Researcher: This site on an alphaproteobacterial terminase mixes aromatic rings, charged side chains and a glycine-rich loop. How can a nanobody suit such varied chemistry, when any polar group it covers must give up contact with water?

The target sequence is MTRLSEMPQATQAGILCNDPQFQKFAATKSGFRGGQFTAQAAAEYLRTTCKIKSRRDLNTDTDAQTNFNALQTEFDAWRGKIASQR

The starting nanobody is EVQLVESGGGLVQPGGSLRLSCAASGRPSNVLMMGWYRQAPGKGRELVAGIFVRSGATGYADSVKGRFTISRDNAKNTLYLQMNSLRPEDTAVYYCAFPKGPISTSTSDDYRYWGQGTLVTVSS

Folding the sequences together gives this model.
């Protein structure tokens, strides 16, 4: 397994919370300019944004899945992935 | 219902320290994060420190990281901001804030309870 998008969304969320770039993104989106969250704070940010109590809800709750997809799109844009092209 | 009262501001020399307190007269349901904001003259409010209610995990703006520490005393329903190594750039009115409901990613002032603020002046 090499691509995040190929995993169940609950697994993707777990990987994101430990990703230093996502931790910086989460801190920035929470208003902390130049900050970086711990994995624990990033996980609370993710749960709040997706309006869930547990990451496992991403595997079954369609509203949560929509929120998570939007979150990933925002993170990809922030990381410059979409704008970073040849 | 929540009423917030900040205190501890004052005049201090560069390199000095201050400890701000925020006394709350209640706790909003589903509060996920409490924060300290500041507003310098002619500028918008900025979030400088936050603490997640459930886990106690903290976050800081880069400009204050390593110098400011947010903490809380749940028994006293009080939020603190310890400010060390103060700089003239830290001069601002400092506000504590609690969201009116669950924080979802909002940085908008419209979604938070605010106190009246406490002035911190850092000057030689």
């Amino acid at each position: 397994m090499t691509r995040l998008s190929e995993m169940p969304q609950a697994t993707q969320a777990g990987i994101l919370c430990n990703d230093p770039q996502f931790q910086k993104f989460a801190a920035t989106k929470s208003g902390f300019r130049g900050g970086q969250f711990t994995a624990q704070a990033a996980a609370e940010y993710l749960r709040t944004t997706c309006k869930i109590k547990s990451r496992r809800d991403l595997n079954t709750d369609t509203d949560a899945q929509t929120n998570f997809n939007a979150l990933q799109t925002e993170f990809d844009a922030w990381r410059g992935k979409i704008a970073s092209q040849r | 219902e929540v009423q917030l009262v900040e205190s501890g501001g004052g005049l201090v020399q560069p390199g000095g320290s201050l400890r701000l307190s925020c006394a709350a007269s209640g706790r909003p349901s589903n509060v996920l994060m409490m924060g300290w904001y500041r507003q310098a003259p002619g500028k918008g409010r900025e979030l400088v420190a936050g603490i997640f209610v459930r886990s106690g995990a903290t976050g800081y703006a880069d400009s204050v990281k390593g110098r400011f520490t947010i903490s809380r005393d749940n028994a006293k329903n009080t939020l603190y901001l310890q400010m060390n190594s103060l700089r003239p750039e830290d001069t601002a009115v400092y506000y504590c804030a609690f969201p009116k409901g669950p924080i979802s990613t909002s940085t908008s002032d419209d979604y938070r309870y605010w106190g009246q603020g406490t002035l911190v002046t850092v000057s030689s």

Modeller: All structures and effects on binding here are computed, not measured. Numbering runs sequentially along each chain, without an antibody scheme. Each mutant is compared with the parent, the best design so far.

Researcher: Would the nanobody bind better or worse after Gly50Asp, in CDR2?

Modeller: Worse, by prediction. Gly50 only grazes target Phe32, and the mutant has no reliable bound arrangement. A carboxylate probably sits poorly beside that nonpolar ring.

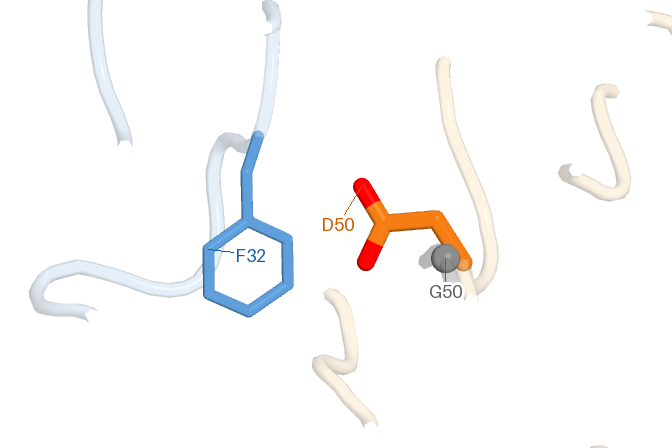
Gly50Asp is shown with the old residue in gray, the new one in orange and target Phe32 in blue. Dashes in these pictures mark polar contacts in a single prediction; the description keeps to bonds found in a majority of the models.

Researcher: What is the net effect of Leu32Asp, in the binder's CDR1?

Modeller: A predicted gain in binding, so this becomes the parent. Both leucine and aspartate rest against target Thr48, so the contacts leave the gain unexplained.

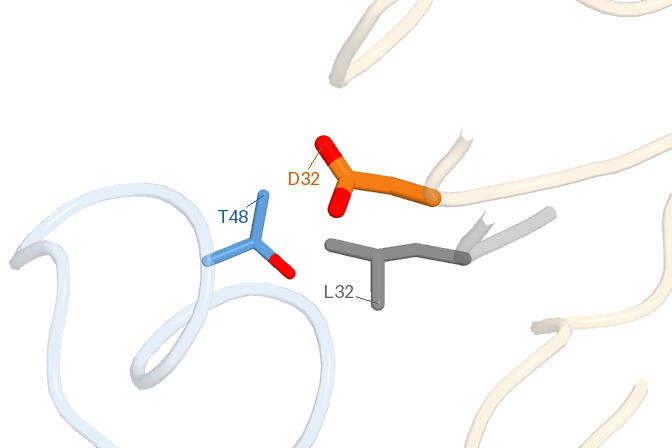
Leu32Asp is shown with target Thr48.

Researcher: Gain, loss or no change from Gly101Leu, in CDR3?

Modeller: A computed gain, and the edit is kept. Glycine has no lasting contact, whereas leucine reaches target Ser30. It plausibly covers more surface without burying a charge.

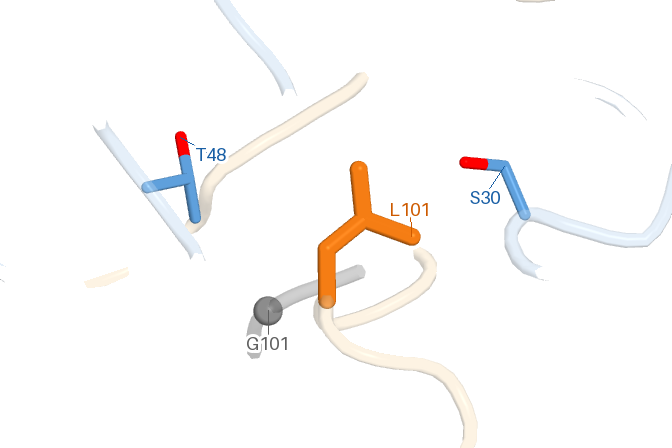
Gly101Leu is shown with target Ser30 and Thr48.

Researcher: What consequence does Thr107Asp, also in CDR3, have for binding?

Modeller: Essentially none is predicted, and the parent stays. Neither residue steadily engages the target, so the added charge probably remains in water.

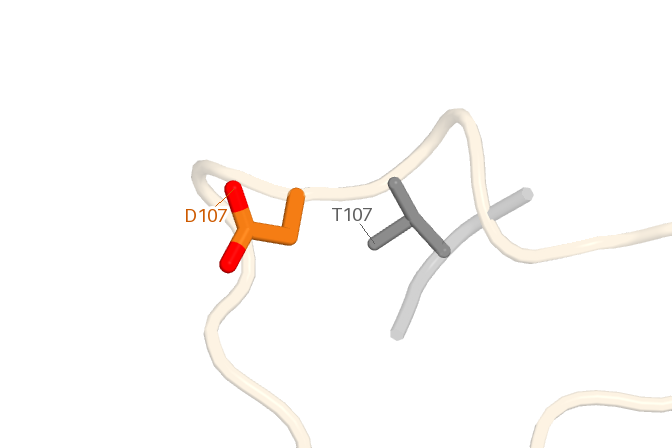
Thr107Asp is shown with the parent overlaid on the new pose and no target residue close enough to draw.

Researcher: Does Gly59Leu, in CDR2, damage the interface?

Modeller: Yes, predicted binding suffers greatly. Glycine lightly brushes target Phe32 and Phe37. Leucine packs against both, but the binder shifts. Its Met33 loses target Phe32, and its Phe52 trades target Phe37 and Ala41 for Thr48. Binder Arg54 and Ala57 gain target Lys51 and Glu44, respectively, yet the added bulk seems to disrupt more valuable packing.

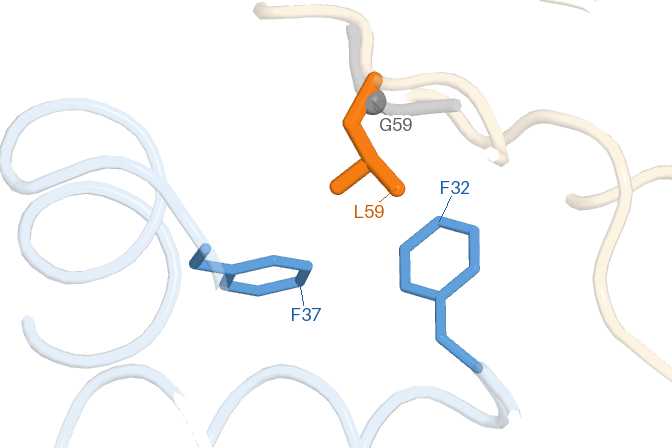
Gly59Leu is shown with target Phe32 and Phe37, the parent overlaid on the new pose.

Researcher: Would binding be better or worse after Arg54Trp, in CDR2?

Modeller: Worse, as modelled. Arginine forms a salt bridge with target Glu44, despite the nearby positive charge of target Arg47. Tryptophan merely skims target Glu44 and Lys53, and binder Ser55 stops packing against Glu44. The neutral ring apparently cannot replace the charge pair.

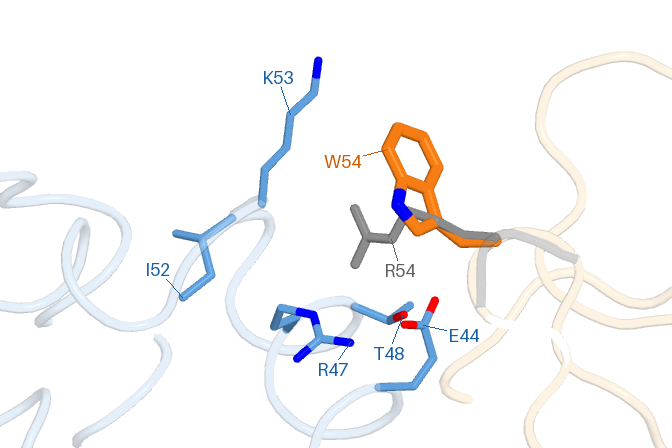
Arg54Trp is shown with target Glu44, Arg47 and Lys53.

Researcher: What is the net effect of Gly59Met?

Modeller: A large predicted loss. Methionine presses against target Phe37, and the binder again moves. Its Tyr37 and Leu47 gain hydrogen bonds to the target backbone, but Met33 leaves target Phe32 and Arg54 loses its salt bridge. Even a flexible side chain seems too big for glycine's place.

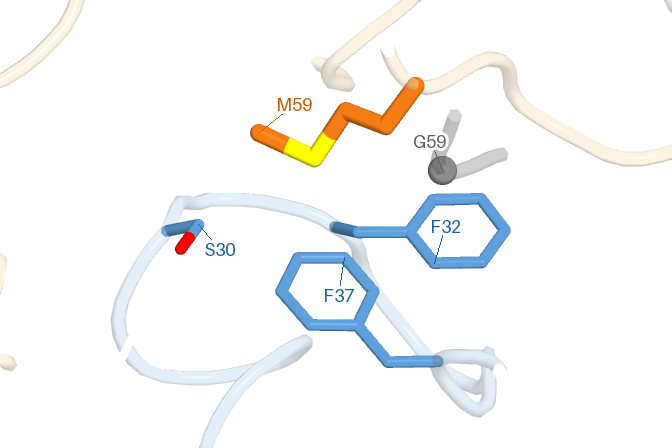
Gly59Met is shown with target Ser30, Phe32 and Phe37.

Researcher: Gain, loss or no change from Phe52Gly, in CDR2?

Modeller: A large computed loss. The ring lies against target Phe37, Ala41, Glu44 and Tyr45, and without it the binder cannot be placed with confidence. It probably serves as a hydrophobic anchor.

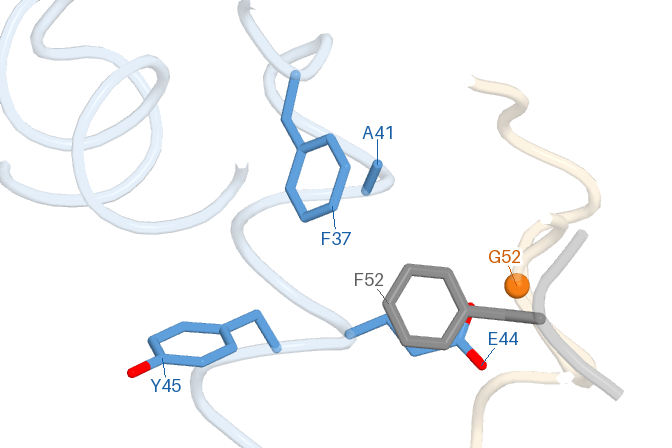
Phe52Gly is shown with target Phe37, Ala41, Glu44 and Tyr45.

Researcher: What does Ser29Phe, in CDR1, do to binding?

Modeller: Predicted binding is about the same, so the edit is not kept. Neither serine nor phenylalanine maintains a target contact, and the ring presumably has nothing to cover.

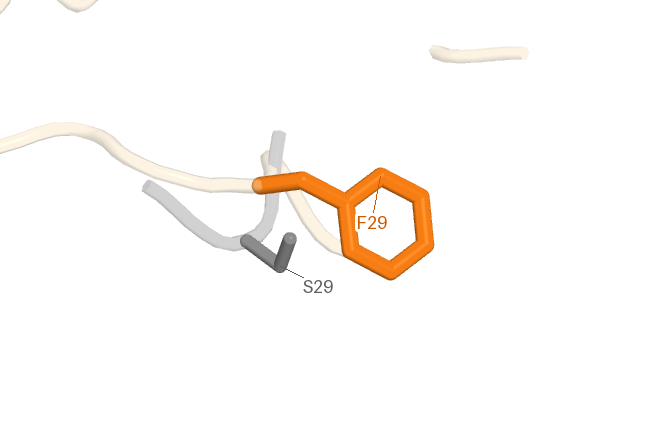
Ser29Phe is shown with no target residue close enough to draw.

Researcher: Can you tell me whether Gly59Asp harms the interface?

Modeller: Yes, binding is expected to suffer badly. Glycine's light contact with target Phe32 and Phe37 gives way to an uncertain pose. Since leucine and methionine also fare badly, lack of room is the likeliest shared cause.

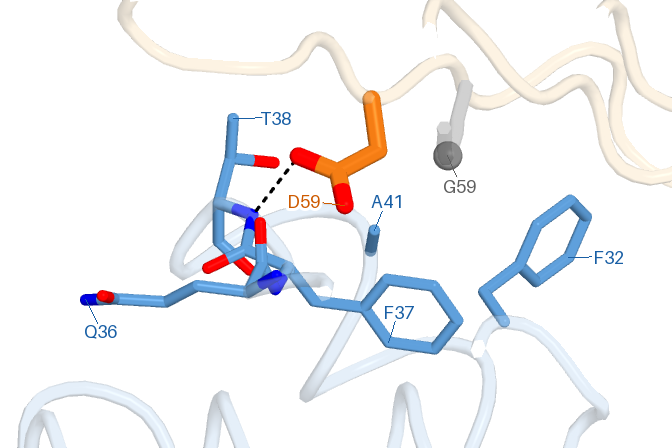
Gly59Asp is shown with target Phe32, Phe37 and their neighbours.

Researcher: Is binding better or worse after Phe52Leu?

Modeller: Far worse, by prediction, with no dependable pose. Leucine is hydrophobic too, so this and the glycine mutant suggest that the patch around target Phe37 and Tyr45 needs the ring's size and flat shape.

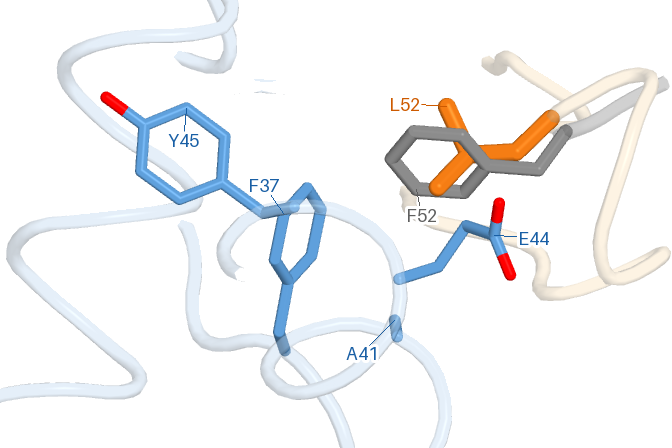
Phe52Leu is overlaid on the parent's pose, with target Phe37, Ala41, Glu44 and Tyr45.

Researcher: What is the net effect of Met33Thr, in CDR1?

Modeller: A large loss in modelled binding. Methionine lies against target Phe32, while the mutant finds no convincing placement. Short, branched threonine probably cannot reproduce that pliable nonpolar contact.

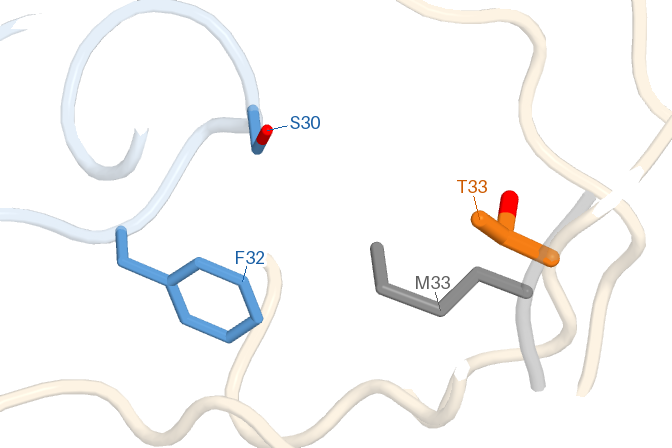
Met33Thr is shown with target Ser30 and Phe32.

Researcher: Gain, loss or no change from Pro102Lys, in CDR3?

Modeller: No real change is predicted, so proline stays. It has no steady contact in this parent. Lysine adds a hydrogen bond, involving backbone, to target Tyr45, and binder Ile103 gains target Thr49, Leu71 and Glu74. The contacts do not reveal why this brings no benefit.

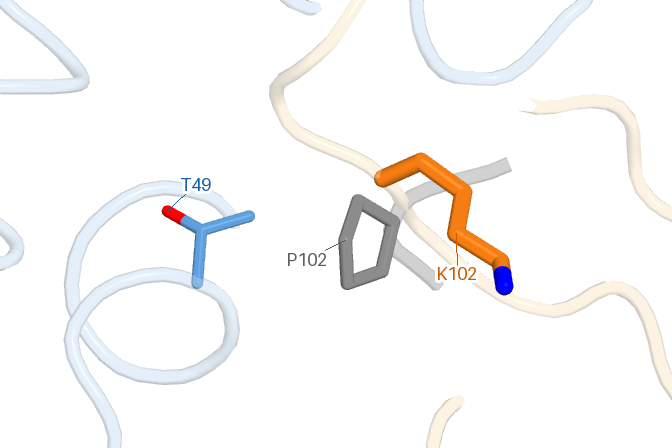
Pro102Lys is shown with target Thr49.

Researcher: What consequence does Leu101Glu have?

Modeller: Predicted binding becomes much weaker. Glutamate loses leucine's contact with target Ser30, and binder Phe52 loses target Tyr45. The carboxylate may prefer water to this surface.

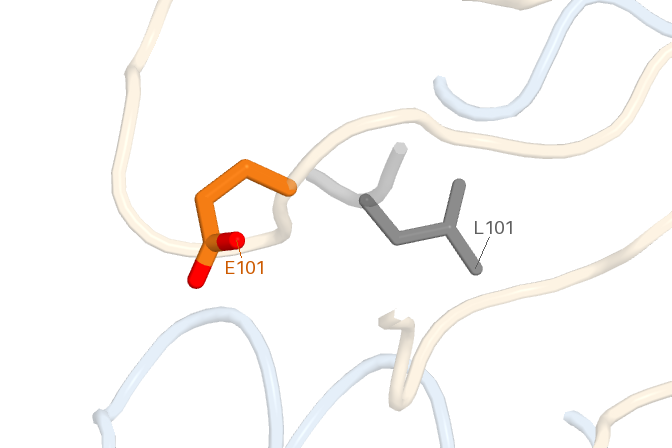
Leu101Glu is shown with the parent overlaid on the new pose and no target residue close enough to draw.

Researcher: Does Ala57Ser, in CDR2, damage the interface?

Modeller: Yes, binding is predicted to suffer. Alanine touches target Gln40 and Ala41, while serine retains only Ala41. A hydroxyl seems less suited to this close contact than a plain methyl group.

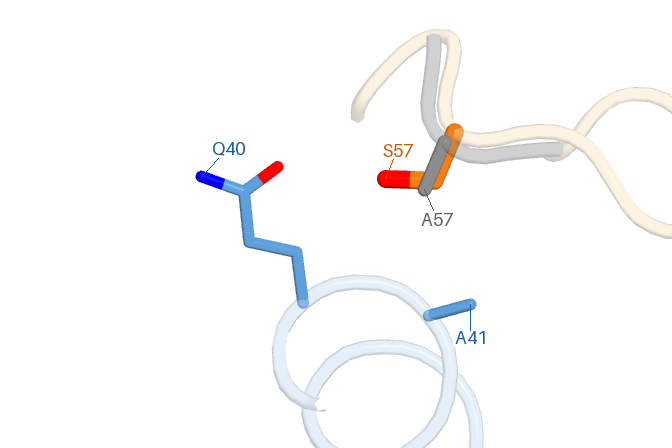
Ala57Ser is shown with target Gln40 and Ala41.

Researcher: Would the nanobody bind better or worse after Met33Asn?

Modeller: Far worse, as computed, and its placement becomes unreliable. Like threonine, asparagine is shorter and more polar than methionine, which supports the idea that target Phe32 needs a long nonpolar partner.

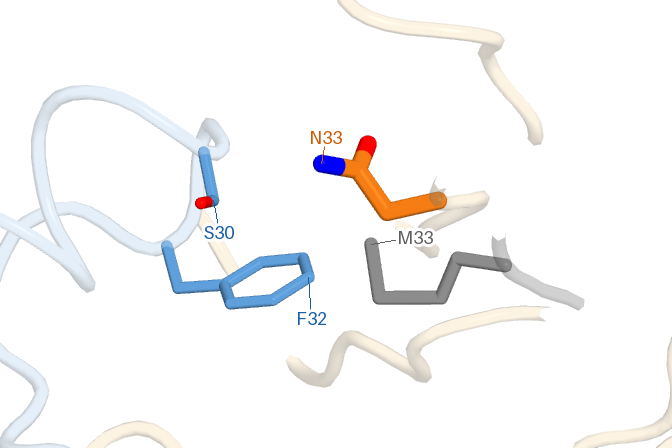
Met33Asn is shown with target Ser30 and Phe32.

Researcher: What is the net effect of Pro102Val?

Modeller: Practically none is predicted, and the parent stands. Valine brushes target Lys29, Tyr45 and Thr49, where proline has no lasting contact. The position appears tolerant.

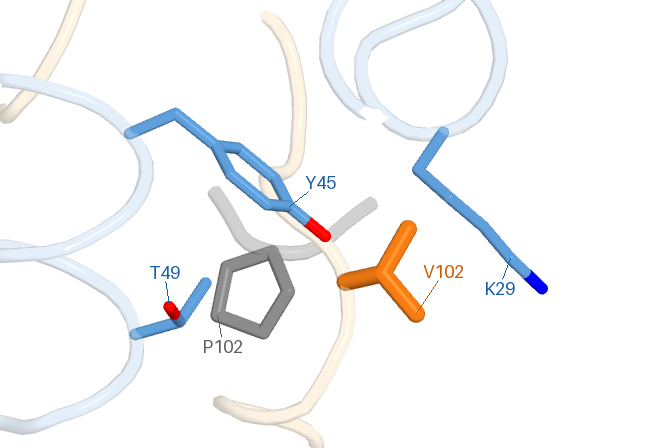
Pro102Val is shown with target Lys29, Tyr45 and Thr49.

Researcher: Gain, loss or no change from Pro99Tyr, in CDR3?

Modeller: A predicted gain, making this the parent. Proline has no steady target partner, whereas tyrosine hydrogen-bonds to the backbone of target Ser30. Binder Leu101 also gains target Tyr45. Tyrosine's reach and hydroxyl may help seat the loop.

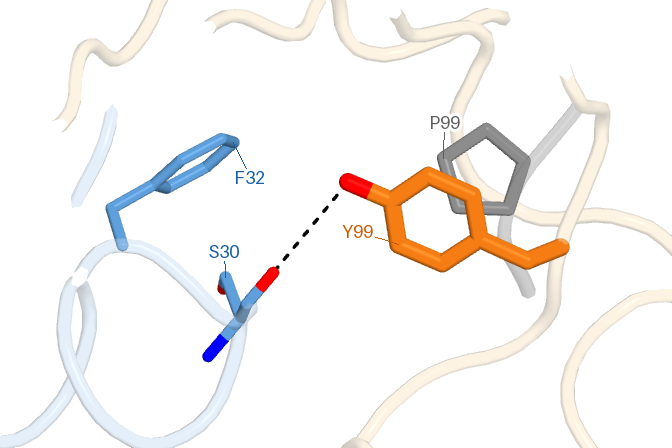
Pro99Tyr is shown with target Ser30 and Phe32.

Researcher: What does Leu101Ser do to binding?

Modeller: Modelled binding becomes weaker. Serine hydrogen-bonds to target Ser30 but gives up leucine's packing against Ser30 and Tyr45. Taken with glycine and glutamate, this suggests that nonpolar bulk matters here.

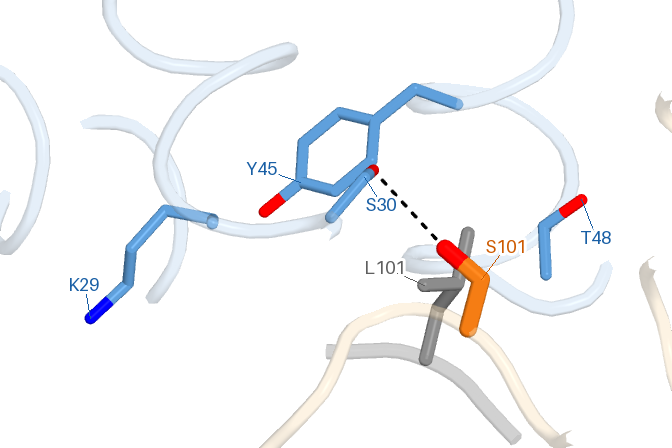
Leu101Ser is shown with target Lys29, Ser30, Tyr45 and Thr48.

Researcher: Which design is best overall?

Modeller: Leu32Asp/Pro99Tyr/Gly101Leu, predicted to bind far better than the start, with moderate confidence in its interface.

Its sequence is EVQLVESGGGLVQPGGSLRLSCAASGRPSNVDMMGWYRQAPGKGRELVAGIFVRSGATGYADSVKGRFTISRDNAKNTLYLQMNSLRPEDTAVYYCAFYKLPISTSTSDDYRYWGQGTLVTVSS

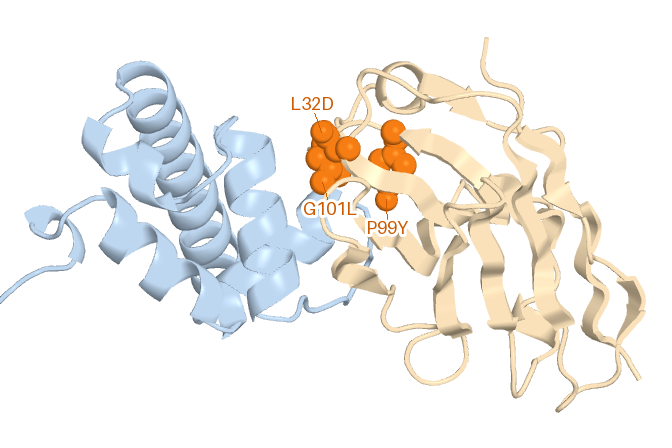
The final complex shows the target in pale blue, the binder in pale orange and the Leu32Asp/Pro99Tyr/Gly101Leu side chains as orange spheres.

Researcher: What does this target want from a binder?

Modeller: The predictions favor nonpolar packing around the target's rings: an aromatic binder Phe52 against target Phe37 and Tyr45, a long Met33 against target Phe32, and Leu101 against target Ser30 and Tyr45. Nearby, they favor keeping the binder's small Gly50, Ala57 and Gly59.

Among polar contacts, they favor a positive Arg54 paired with target Glu44, and Tyr99 bonded to the backbone of target Ser30. Binder Asp32 is preferred to leucine beside target Thr48, for unclear reasons. The edits at binder positions 29, 102 and 107 make little difference.

They argue against bulk at binder position 59, negative charge at 50, 59 or 101, the polar replacements tried at 33, 57 and 101, and giving up the ring at 52 or the salt bridge at 54.